The starting design is a 74-residue minibinder whose three helices all rest against its target, a recombinase from Bacteroidales.

Starting binder: MPASPESLARLPRRIARLARRQRREGPRNSAVRIEYYRQLIEIARELPAFGMPERQARFDARRARRRLERERAR

Target: MWWNRQKKTSPTTPRGRKIARLDRIFSQYIRRRDCGFAYGFCISCGRVIYYNKCDAGHYINRRHMATRYDEMNVNAQCIQCNRFTEGNIQGYRLGLIEKVGEKNVEMLEIKRFNSCKLTDAELDILIDLFKKKLETLEKNQVFLQ

The binder's first helix lies by target Tyr39, its second along target Phe37 to Phe41, and its third reaches target Ile43, Glu98 and Lys99. All structures and binding changes here come from computer prediction, not measurement.

What happens with Leu40 to Glu, Asp60 to Leu and Arg63 to Gln, when binder Leu40 and Asp60 touch target Phe41, and Arg63 hydrogen-bonds to the backbone of target Cys42 and Ile43?

The variant ranks lower. The binder shifts, Glu40 and Leu60 meet target Phe37, and Gln63 bonds to target Glu98 instead. The lost backbone bonds may matter, but no single substitution can be blamed.

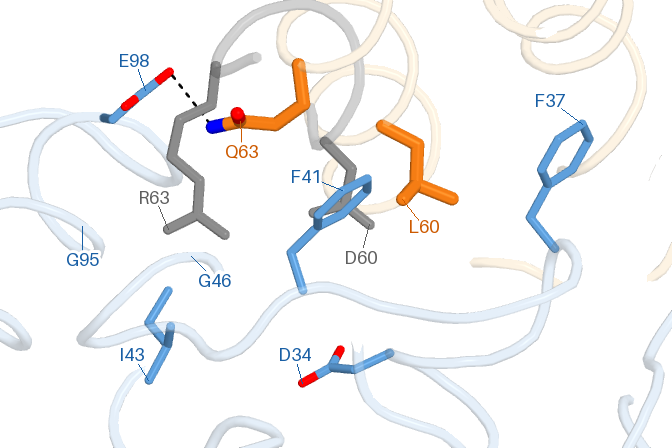
Arg63 to Gln and Asp60 to Leu, old side chains gray and new orange, with target residues including Phe37, Phe41 and Glu98 in blue. Dashes in these pictures mark polar contacts in a single prediction; the description keeps to bonds found in a majority of the models.

How does Leu11 to Glu fare in the first helix, where leucine leans on target Tyr39?

Predicted binding is about the same. Glu11 finds no lasting partner, suggesting the leucine contact is dispensable. The starting design stays.

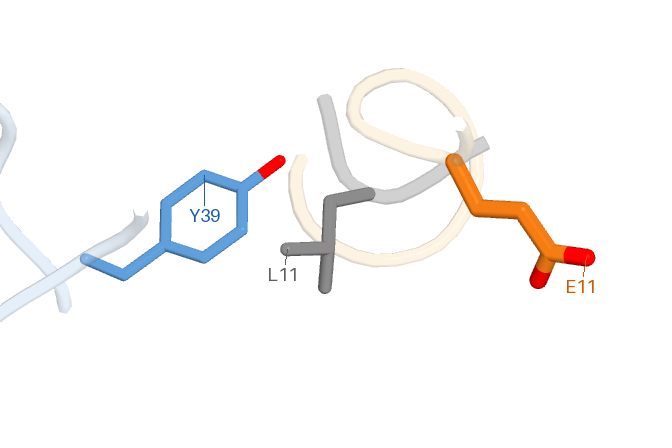
Leu11 to Glu beside target Tyr39.

What about Leu40 to Met, at a second-helix contact with target Phe41?

It ranks about level and is not kept. The binder sits differently, with no stable contact from Met40, so the contacts do not explain the tie.

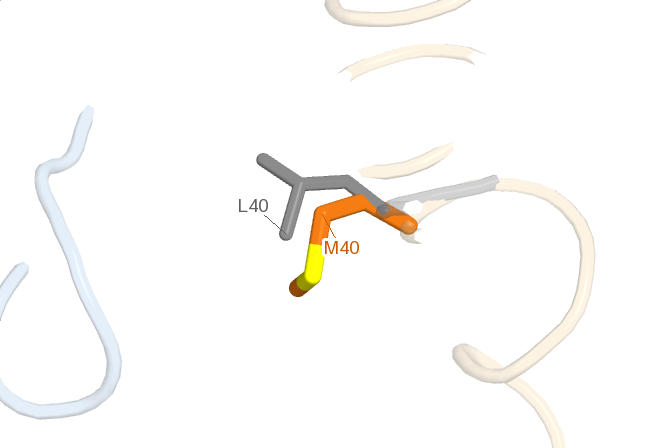
Leu40 to Met, with the old binder laid onto the new pose.

Binder Ala3, in the opening loop, grazes target Leu144. What does Ala3 to Ser do?

It brings a predicted gain, making this the best design so far. Ser3 has no consistent target contact here, so the cause is unclear.

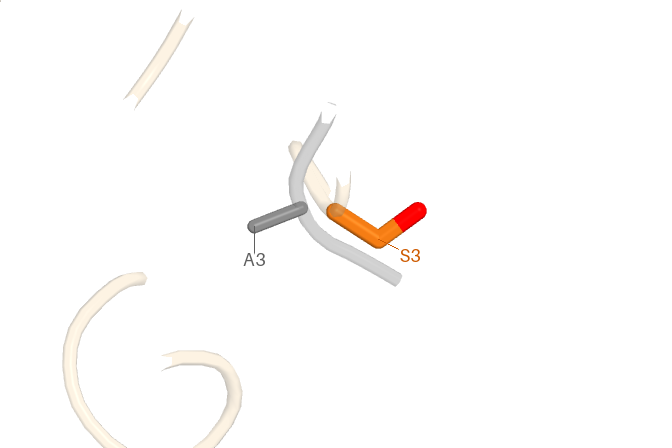
Ala3 to Ser, with no target residue close enough to draw.

Binder Ala44 touches target Phe41, Gly51 skims target Gly36 and Phe37, and Arg67 bonds to the backbone of target Cys45. What follows from Ala44 to Phe, Gly51 to Asn and Arg67 to Thr?

The modelled interaction gets far weaker, and the binder cannot be placed reliably. Crowding at the two formerly small positions is one possible cause.

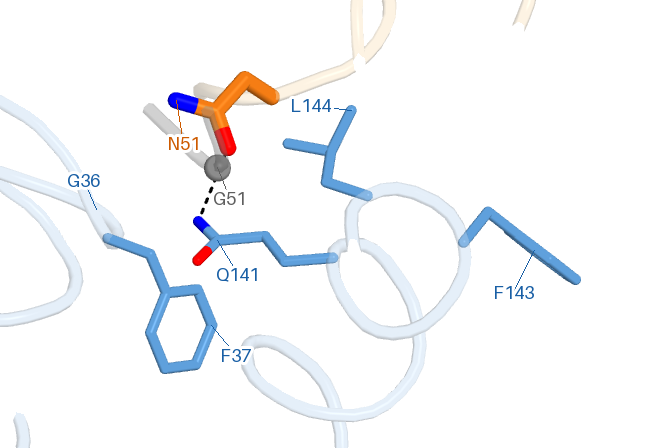
Gly51 to Asn near target Gly36, Phe37 and Gln141.

What comes of Pro12 to Asp, Ile43 to Val and Ala49 to Arg in the binder, where the proline rests on target Tyr39 and the others brush target Phe41 and Phe143, respectively?

This variant is predicted to bind better, and all three substitutions carry forward. Asp12 keeps the packing and adds a hydrogen bond to target Tyr39, while Val43 and Arg49 make only glancing contact. A carboxylate suits a tyrosine hydroxyl, so that bond may help, though its effect is not isolated.

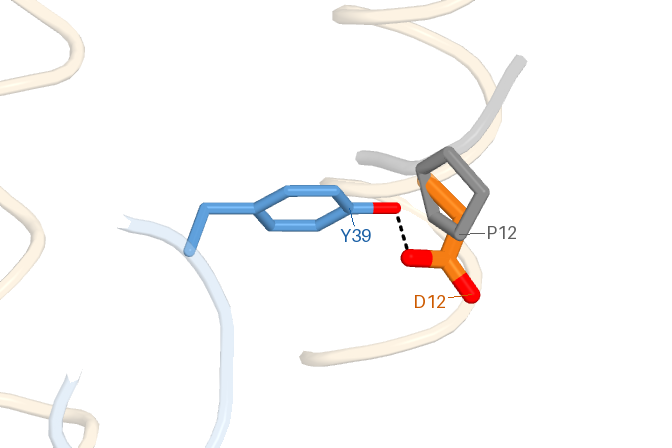
Pro12 to Asp beside target Tyr39.

In the third helix, Arg63 bonds to the backbone of target Cys42 and Ile43. How does Arg63 to Trp compare?

It underperforms badly in silico. Trp63 keeps the bond to target Cys42 and presses against Gly46, Leu94, Gly95 and Glu98, but loses the bond to Ile43. Added packing apparently cannot replace arginine's array of hydrogen-bond donors.

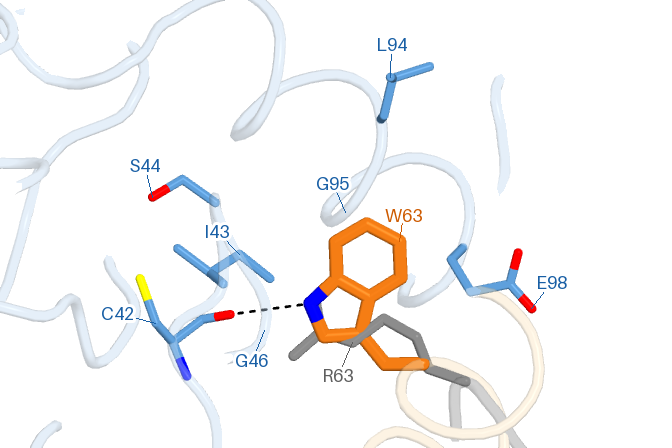
Arg63 to Trp among target Cys42, Ile43, Leu94 and Glu98.

What is the effect of Met52 to Tyr, in a binder loop that lightly touches the target around Arg33 to Gly36?

The predicted loss is large, and no dependable pose emerges. A rigid ring may not fit where flexible methionine does.

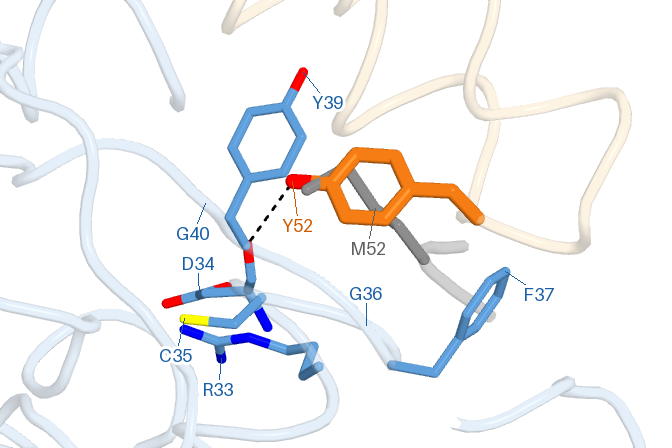
Met52 to Tyr near target Arg33, Asp34, Cys35 and Gly36.

Binder Ser7 has no steady partner, Arg66 forms a salt bridge with target Glu98, and Arg67 bonds to the backbone of target Cys45. What about Ser7 to Gly, Arg66 to Lys and Arg67 to Gln?

Together they rank far lower. Lys66 keeps the salt bridge, but Gln67 bonds to the backbone of target Gly46, and the binder shifts. The moved bond, or glycine loosening the first helix, could be responsible.

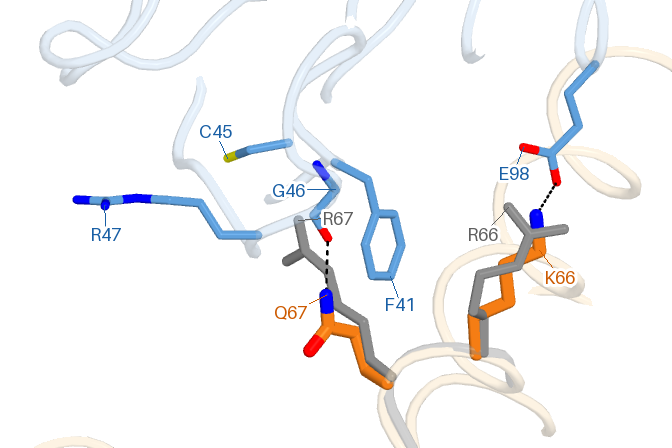
Arg66 to Lys and Arg67 to Gln near target Cys45, Gly46 and Glu98, with the old binder laid onto the new pose.

How do Met1 to Asp, Arg49 to Tyr and Gln56 to Glu fare, when the first two sites have little or no contact and Gln56 touches target Asp34 and bonds to target Lys99?

Predicted binding is much worse. Glu56 forms a salt bridge with target Lys99 but brings negative charge close to target Asp34. Repulsion is a plausible cause, although the other substitutions, which lack stable contacts, may contribute.

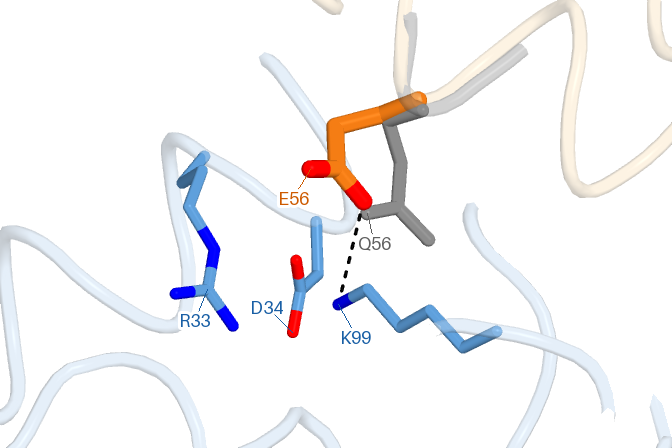
Gln56 to Glu among target Arg33, Asp34 and Lys99.

Binder Phe59 nestles against target Ile43, Glu98 and Lys99. What does Phe59 to Asn do?

It greatly weakens the modelled interaction, leaving the pose uncertain. A small amide probably cannot replace a ring covering the isoleucine and the carbon stretches of the charged side chains.

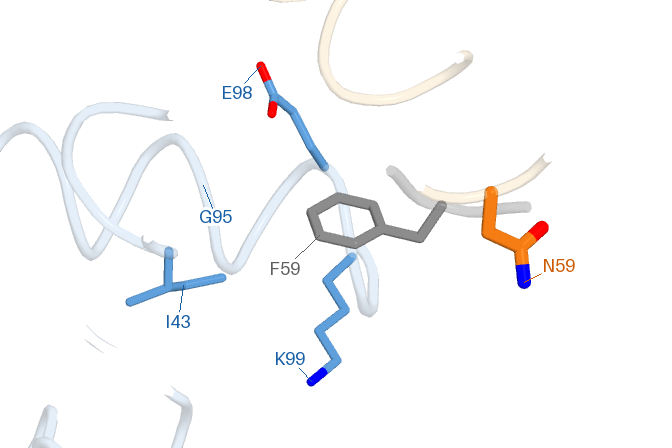
Phe59 to Asn beside target Ile43, Glu98 and Lys99.

And Phe59 to Asp, against the same patch?

This too ranks far lower, without a reliable pose. Target Glu98 might repel the acid, but the result with neutral asparagine points to the missing ring as the shared cause.

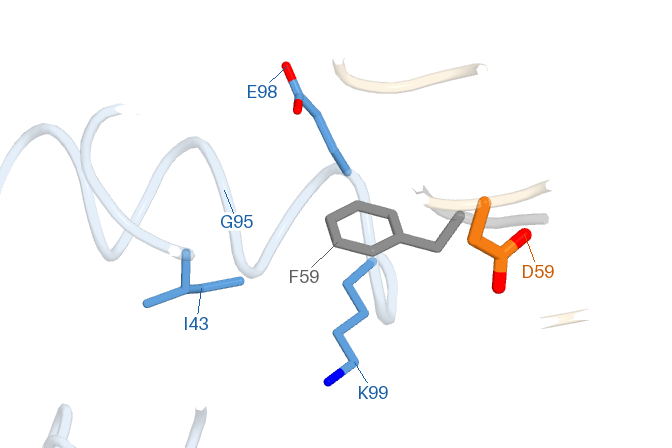
Phe59 to Asp beside target Ile43, Glu98 and Lys99.

Binder Val43 grazes target Phe41, Asp60 lies against it, and Phe50 touches target Ala38 while bonding backbone to backbone with target Phe37. What follows from Val43 to Ile, Phe50 to Leu and Asp60 to Asn?

The result is a large predicted loss. Binder Ile43 meets target Tyr39 and Asn60 stays on target Phe41, but Leu50 lacks the backbone bond and the first helix changes partners. That rearrangement may underlie the loss.

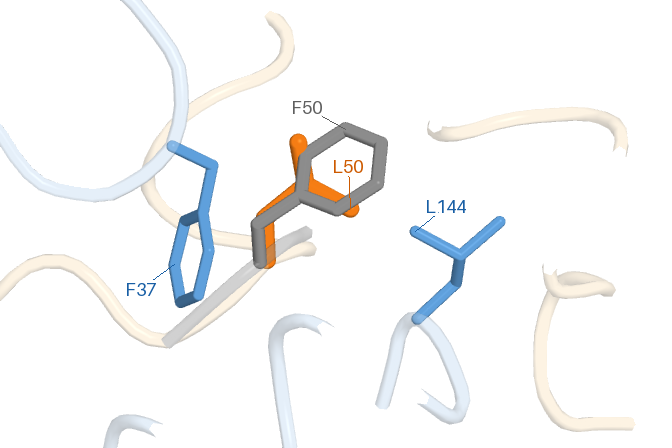
Phe50 to Leu near target Phe37 and Leu144, with the old binder laid onto the new pose.

What does Val43 to Ile do alone, at the fringe of target Phe41?

It outperforms the best design so far in silico and replaces it, restoring the starting residue. Contact remains marginal, so the gain may instead reflect isoleucine's greater helix preference or better packing within the binder.

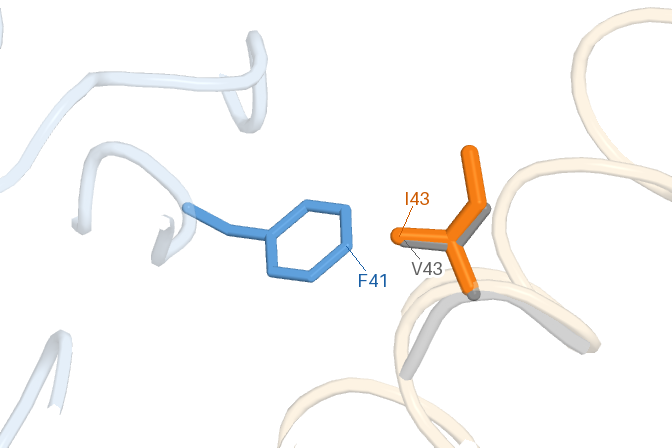
Val43 to Ile beside target Phe41.

How does Asp60 to Glu compare, where the third helix meets target Phe41?

The prediction hardly changes, and Asp60 stays. Glu60 touches the same ring, suggesting room for either length.

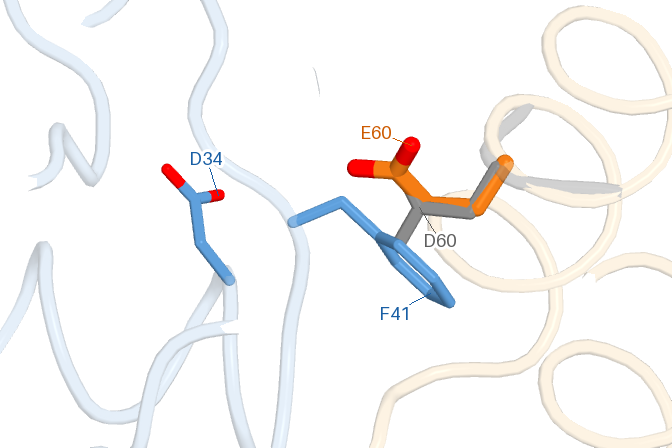
Asp60 to Glu near target Asp34 and Phe41.

Binder Pro2 rests on target Phe143. What about Pro2 to Ser?

The variant ranks about the same and is not adopted. Ser2 only skims target Leu144, so the proline contact seems to matter little.

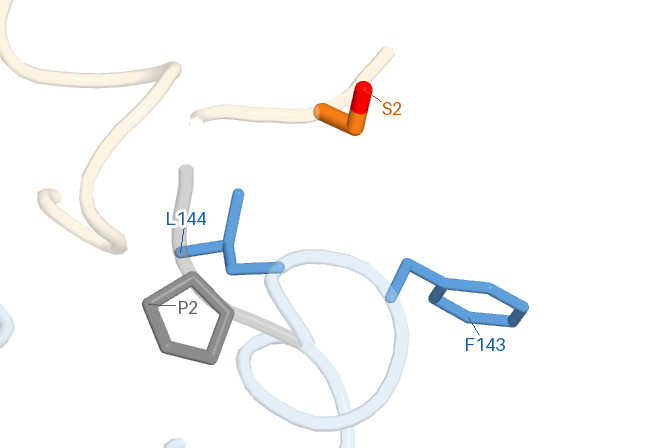
Pro2 to Ser near target Phe143 and Leu144, with the old binder laid onto the new pose.

What happens with Gly51 to Leu, where the binder's loop passes target Gly36 and Phe37?

It is predicted to bind far worse, with no trustworthy placement. As in the variant containing Asn51, the turn may need glycine's small size or backbone freedom.

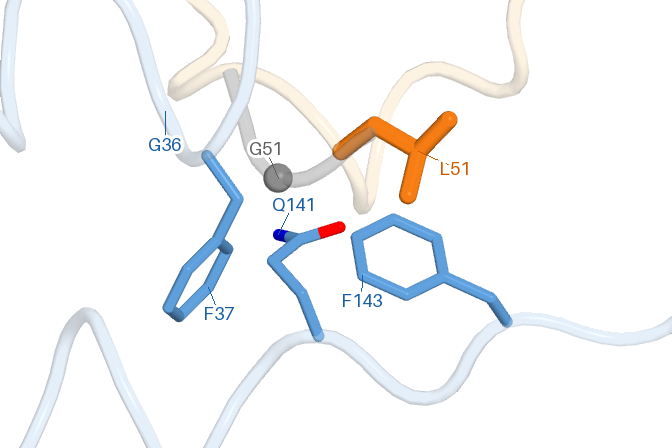
Gly51 to Leu near target Gly36 and Phe37, with the variant laid onto the earlier design's pose.

How does Phe50 to Leu fare alone, where the second helix meets target Phe37 and Ala38?

It ranks much lower. Leu50 retains both the backbone bond and the packing, so the contacts do not explain the drop, though the broader aromatic surface may matter.

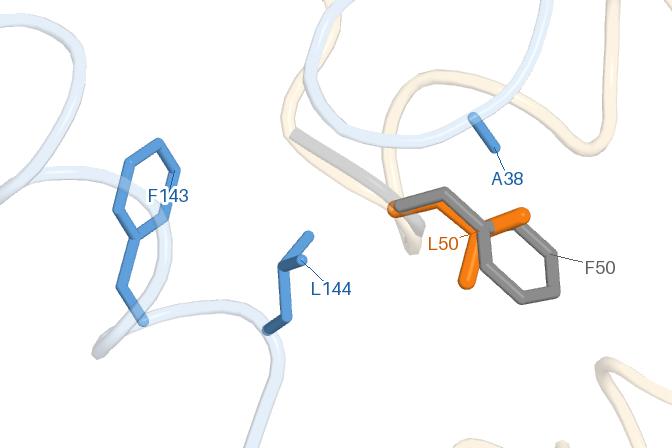
Phe50 to Leu near target Ala38, Phe143 and Leu144.

The best design overall carries Ala3 to Ser, Pro12 to Asp and Ala49 to Arg. It has a confidently modelled interface and is predicted to bind far better than the start.

Final binder: MPSSPESLARLDRRIARLARRQRREGPRNSAVRIEYYRQLIEIARELPRFGMPERQARFDARRARRRLERERAR

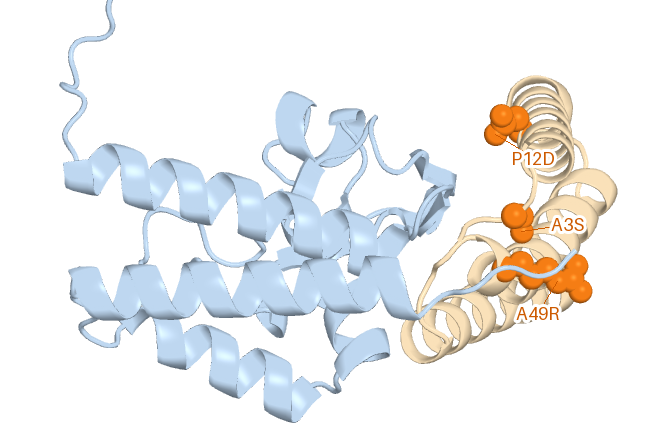
The final complex, with the target pale blue, the binder pale orange and side chains that differ from the start as orange spheres.

The predictions favor a binder with phenylalanine at 59 against target Ile43, Glu98 and Lys99, phenylalanine at 50 by target Ala38, and arginine at 63 bonding to the backbone of target Cys42 and Ile43. They also favor a loop with small Gly51 and flexible Met52, serine over alanine at binder position 3, and isoleucine over valine at 43. With less certainty, because these changed only in combinations, they support Asp12 by target Tyr39, neutral Gln56 by target Asp34, and Arg67 by target Cys45. Binder positions 2, 11, 40 and 60 tolerate the single substitutions tried. The changes to avoid are small polar residues at 59, leucine at 50, tryptophan at 63, added bulk at 51 or 52, and probably negative charge at 56.